# Nanobody mutations against Colletotrichum xyloglucan-specific endo-beta-1,4-glucanase A

The nanobody covered a surface of strands, loops and a short helical stretch on xyloglucan-specific endo-beta-1,4-glucanase A from Colletotrichum, where aromatic side chains lay among acidic and amide groups. All structures and binding outcomes here are predictions, with no experimental measurements behind them.

Target sequence: MQFSSYLVSAMLAVTAVASPTPVSIDKRATKMCDAFGSVATGGFTIYHNNWGASKATSGSQCTTFESLKSGSVAWSTSWTWAGGQGQVKSYSNVALEKVNKQLSAVKSIPSKWTWSYTGSSIVADVAYDLWLAPSVGANNKYEIMIWLGALGGAGPISSTGKTIDTPTIAGTKWSLYSGPNGDTTVYSFVAPSQIKSFNGDLNLFFTYLTSKQGVAKTNVITSLQAGTEPFSGTNAVFKTSAYTLTVQ

Starting nanobody: QLQLQESGPGLVKPSETLSLTCTVSGGSIKGYRTIWGWIRQPPGKGLEWIGHIADGGRPIYNPSLENRVTISVDTSKNQFSLKLSSVTAADTAVYYCARFSPHHNDIPTGNPDYRGQGTLVTVSS

Folding the sequences together gives this model.
């Protein structure tokens, strides 16, 4: 008396949890010329972000997604801005959003960024823009900028107009400035000369801040951005030919 | 801590002008790279960006409203305002004043970092 057990292999369909993607303005995935717009690519988002354009007396800007190759993003932004002296017109950038990781839990943030600028009379910065909040869901408390380029006498926010320190980080001696912007504290690390091909661990900047500037290790990374703040210039082209960033 | 509070009439007649003021406390309306604006939520619908102004600049408006909307700033009172002209029943909504960051990146589709409690404005005869 033997009954044969037929093993019916139930192929359980793995239910993919489809998360709704944020609504983005997807006007021609290669070029964005309106005040805002974005392109999602490879876990990054490329933003046009012309938030200050109306401060100019004249000008325009267009931002283009160029390619994604093996996790490396290429993009560009072309602009002309006149007037609004000393005022930022935009921040076209590539961003990693919703990082939501405490500084104490970060082992490294390796990043590579190769860029170039062409054009006339350019006043702009080329900078990482890194955001910290006291906890997940809280508003940002710290803005950390890493200026790889300070074109045409562009300068960072500073309470005193003078450096607060000159630390060596990732093999470079930075001029560090600090100042408030509303209810945030801005730390700006300015390179001694343009770094057009950066390769480094961004966590080393956070480690410096937590050990030397009183930033608590319990702060959470909310966003990691890299782009350009134009102030003024003519027929300017900012090009990122390669960009990678991972959080480990 | 920064706080935003809407004030103004909750009832507006059709064809008239809706007028709201946002009072900012716990922080200054002035500042480098600060952005102030208005959003609304019609009944049963999502949030709609109305417009914003960056310190020292002219306002930028939602194209669907731009012919009817004015946003202005009074730095001496730490306030900014909204006027929406020629209102209809379609303009009935909860109105919020808000602060945006330039690095929120997509203000028309993004959430502000601070907003008021909201005030219901009903357009009705």

Residues are numbered sequentially along each chain, not by an antibody scheme, and all mutations were in the binder. At the start, CDR1 reached target W51, E143 and E229, CDR2 lay against target F36, W51 and S54, and CDR3 met target residues including F36, Y47, W131 and D183.

## N105→G

In the first trial, N105→G in CDR3 came out ahead of the starting design in the prediction. The asparagine had rested on target Y47 and hydrogen-bonded to target N49, N93 and E97, whereas glycine only grazed the surface. Lost contacts do not explain a gain, but glycine may have relieved crowding or backbone strain. This variant became the current lead.

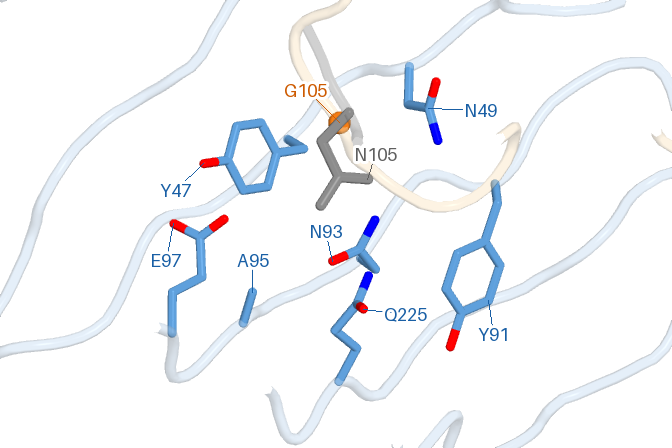
N105→G, with the old side chain in gray, the new residue in orange and target residues, including Y47, N49, N93 and E97, in blue. Here and below, any dashes link polar atoms that lie close in one sampled model; a bond that most other predictions lack is treated as absent in the text.

## R33→K/I35→V/D106→K

Predicted binding was reduced by R33→K/I35→V/D106→K, and the set was dropped. In CDR1, lysine preserved arginine's contact with target W51 and its salt bridges to target E143 and E229, but the shorter valine scarcely reached W51. In CDR3, position 106 exchanged packing on target Y47 for a faint contact with target E97. Either loss of packing could have contributed.

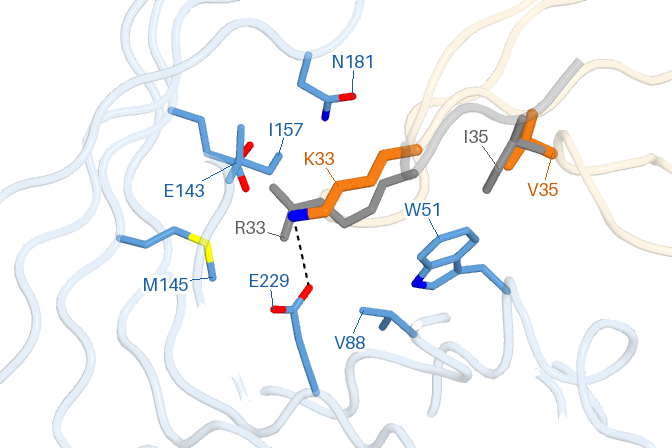
R33→K/I35→V with target W51, E143 and E229.

## I60→L/G105→L/D106→F

The combination I60→L/G105→L/D106→F was computed to be strongly unfavorable and was not kept. In the current lead, binder I60 in CDR2 lay against target S54, and binder D106 against target Y47. The variant could not be placed reliably, so its contacts were unknown. Two bulky neighbors may have overfilled the space around CDR3.

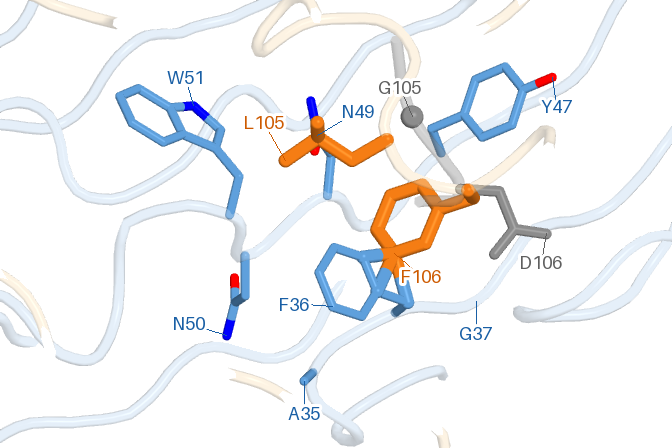
G105→L/D106→F with target F36, Y47, N49 and W51.

## D106→K

On its own, D106→K came out behind in the prediction, leaving the current lead in place. Lysine maintained the packing on target Y47 and added a salt bridge to target E97, while binder R33 gained contact with target I157. These apparently helpful contacts did not account for the result.

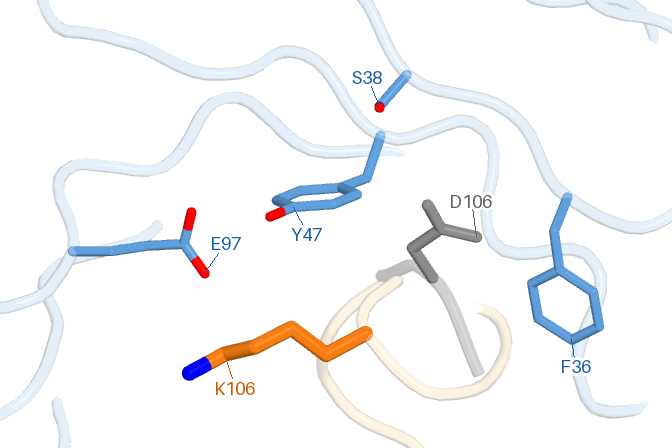
D106→K beside target Y47 and E97.

## D55→E/G57→V/Y114→K

With D55→E/G57→V/Y114→K, predicted binding was reduced, and none of the mutations was retained. In CDR2, E55 replaced a backbone hydrogen bond to target K55 with a salt bridge, and binder V57 leaned on the same lysine. In CDR3, Y114 had packed against target N139 and D183 and hydrogen-bonded to the latter, whereas lysine merely brushed N139. Losing the tyrosine's ring and hydroxyl plausibly outweighed the new CDR2 contacts.

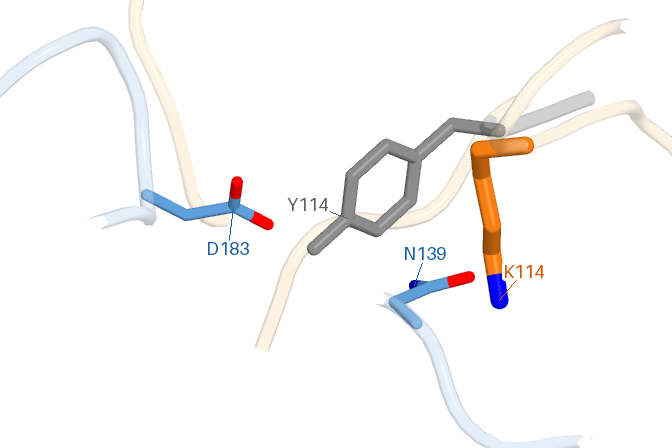
Y114→K beside target N139 and D183.

## G57→E/R58→H/G105→S

G57→E/R58→H/G105→S fell far behind the current lead in the prediction and was discarded. Binder R58 in CDR2 had held target S54 through packing and a backbone hydrogen bond, while both glycines had made only light contact. No dependable binding arrangement emerged for the variant, so the loss could not be traced to one mutation.

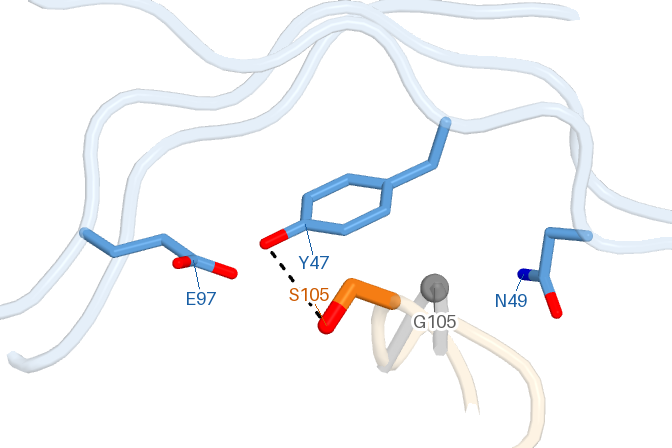
G105→S with target Y47, N49 and E97.

## I35→V/P108→Y

Predicted binding was greatly reduced by I35→V/P108→Y, so the current lead stood. Valine still met target W51, and tyrosine took over proline's contact with target F36, but the nanobody shifted on the target. Replacing a compact, rigid proline with a large aromatic residue may have reshaped CDR3, although the trial did not isolate that change.

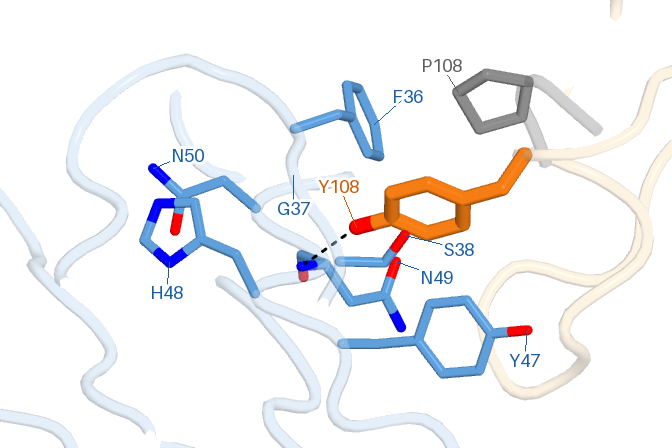
P108→Y near target F36 and Y47, with the old binder laid onto the new pose.

## T34→F/R99→T/G105→A

T34→F/R99→T/G105→A was computed to be highly unfavorable and was set aside. Binder T34 in CDR1 had only skimmed target N181, whereas R99 in CDR3 had formed a salt bridge with target D183, which neutral threonine cannot supply. The variant's placement was too uncertain to assign contacts. The lost charge and the added bulk at 34 or 105 were all possible causes.

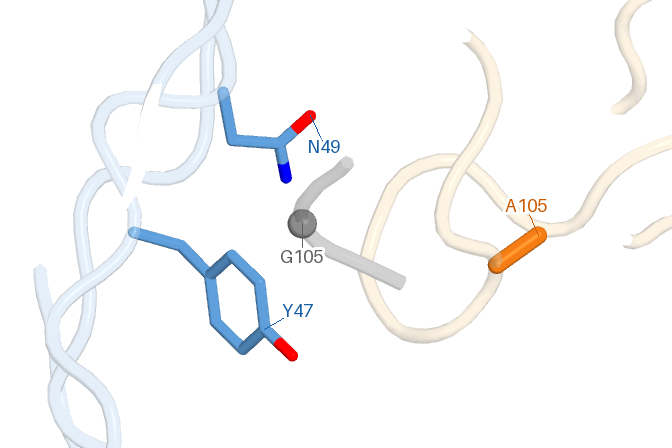
G105→A near target Y47 and N49, with the variant laid onto the earlier design's pose.

## R33→K/S101→N

Predicted binding was improved by R33→K/S101→N, and both mutations entered the current lead. Lysine, like arginine, lay against target W51 and paired with target E143 and E229. In CDR3, S101 had lacked a stable partner, while the longer asparagine reached target W131. That added packing was a plausible source of the gain, though the mutations were not tested separately.

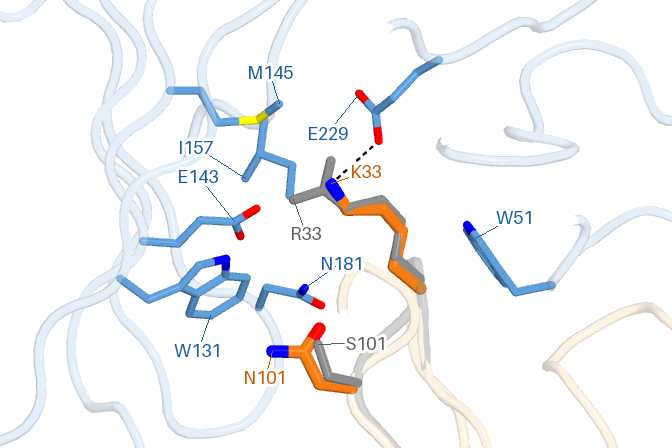
R33→K/S101→N with target W51, W131, E143 and E229.

## G57→E/P102→S

The pair G57→E/P102→S came out far behind in the prediction and was not carried forward. Glutamate settled against target K55, and serine in CDR3 kept proline's backbone hydrogen bond to target N49 and packing on target W51.

Some packing appeared elsewhere, but binder K33 lost its salt bridge to target E143, binder H103 its hydrogen bond to target D129, and binder Y114 its packing on target D183. Proline may have helped hold CDR3 in shape, though an effect of the glutamate could not be excluded.

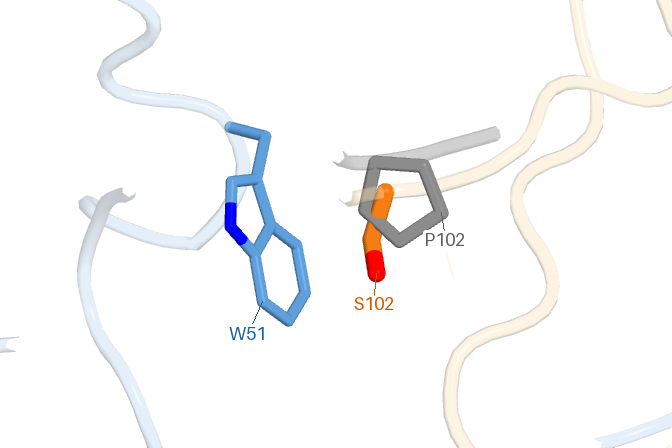
P102→S beside target W51.

## T34→L/I35→V/P112→A

T34→L/I35→V/P112→A was computed to be favorable and became the current lead. Leucine reached target G182, where threonine had made no lasting contact, and valine stayed against target W51. Position 112 in CDR3 had no consistent partner before or after.

Binder framework W49 gained packing on target F36, as did binder H104 on target W131, and binder H52 hydrogen-bonded to the backbone of target W51. Together these may have offset the loss of the salt bridge between binder K33 and target E143.

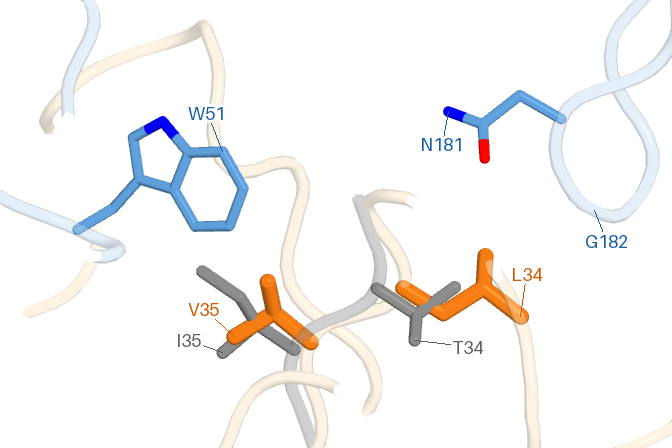
T34→L/I35→V with target W51, N181 and G182.

## H104→F/I107→L

The CDR3 mutations H104→F/I107→L reduced predicted binding and were dropped. Phenylalanine stayed on target W131 but could only pack against target S223, to which histidine had hydrogen-bonded. Leucine preserved the contact with target F36, while binder H52 lost its bond to the target W51 backbone. The missing hydrogen bonds may explain the decline.

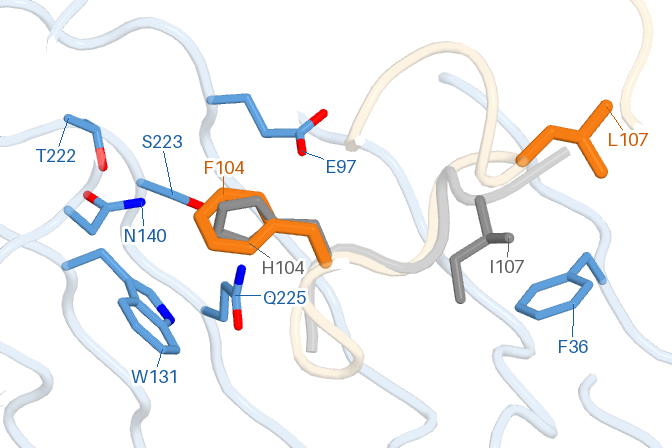
H104→F/I107→L with target F36, W131 and S223.

## H104→S/D106→K/N111→E

H104→S/D106→K/N111→E, all in CDR3, came out ahead in the prediction and gave a new current lead. Binder D106 had by then been sitting near the like-charged target E97. Lysine turned that into a salt bridge and also packed on target Y47. Serine gave up histidine's contacts with target W131 and S223 for glancing ones, and position 111 remained without a steady partner.

Relief of charge repulsion may have helped. Because D106→K alone had been computed to be unfavorable earlier, any benefit probably depended on the surrounding sequence.

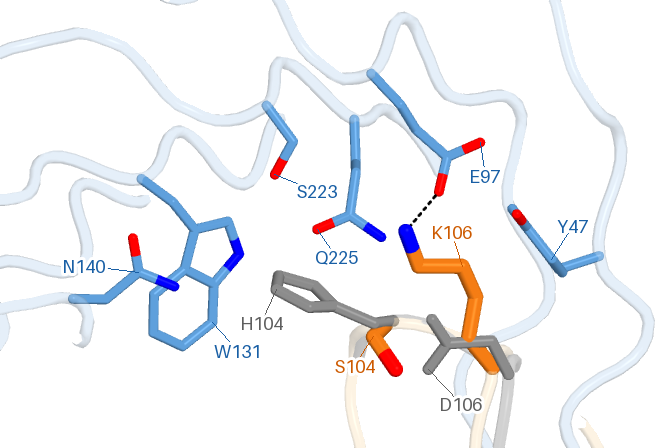
H104→S/D106→K with target Y47, E97, W131 and S223.

## K33→R/V35→F/G105→N

K33→R/V35→F/G105→N was computed to be strongly unfavorable and was rejected. Asparagine recovered its original hydrogen bonds, and phenylalanine lay on target W51. However, arginine lost lysine's hold on target W51 and its salt bridge to target E229. Binder A54 also lost its packing on W51, and binder K106 its packing on target Y47 and salt bridge to target E97. Since arginine had fitted earlier designs, crowding at 35 or 105 seemed the likelier cause.

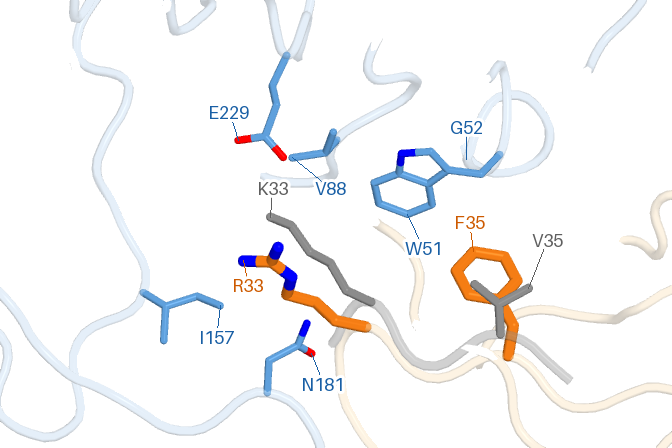
K33→R/V35→F with target W51, I157, N181 and E229.

## R33→K/T34→L/I35→V/S101→N/H104→S/N105→G/D106→K/N111→E/P112→A

The best design overall carried these mutations and emerged from the H104→S/D106→K/N111→E trial. Its predicted binding was greatly improved over the start, and its interface was modelled with confidence.

Final nanobody: QLQLQESGPGLVKPSETLSLTCTVSGGSIKGYKLVWGWIRQPPGKGLEWIGHIADGGRPIYNPSLENRVTISVDTSKNQFSLKLSSVTAADTAVYYCARFNPHSGKIPTGEADYRGQGTLVTVSS

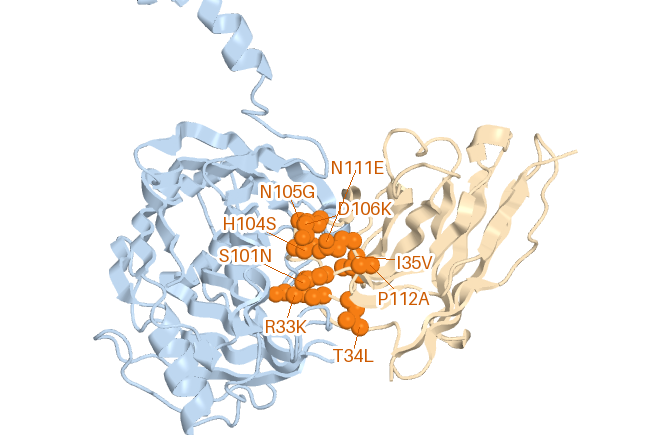
The whole final complex, with the target in pale blue, the binder in pale orange and side chains that differ from the start as orange spheres.

## What the predictions favored

The predictions favored covering the target's aromatic residues. Binder K33, V35, A54 and P102 surrounded target W51, binder W49, H52, I107 and P108 met target F36, and binder N101 and H103 lay on target W131.

Positive side chains at binder 33, 99 and 106 paired with target E229, D183 and E97, respectively, although lysine at 106 was favored only alongside the later mutations. Hydrogen bonds tied binder H103 to target D129, E143 and E229, binder Y114 to target D183, and binder R58 to target S54.

Glycine was preferred at binder 105, since every combination that replaced it fell far behind in the prediction. Combinations that removed binder P102, P108, R58, R99 or Y114, or put phenylalanine at 35 or 104, were also disfavored. Those changes appeared best avoided, though none was tested alone.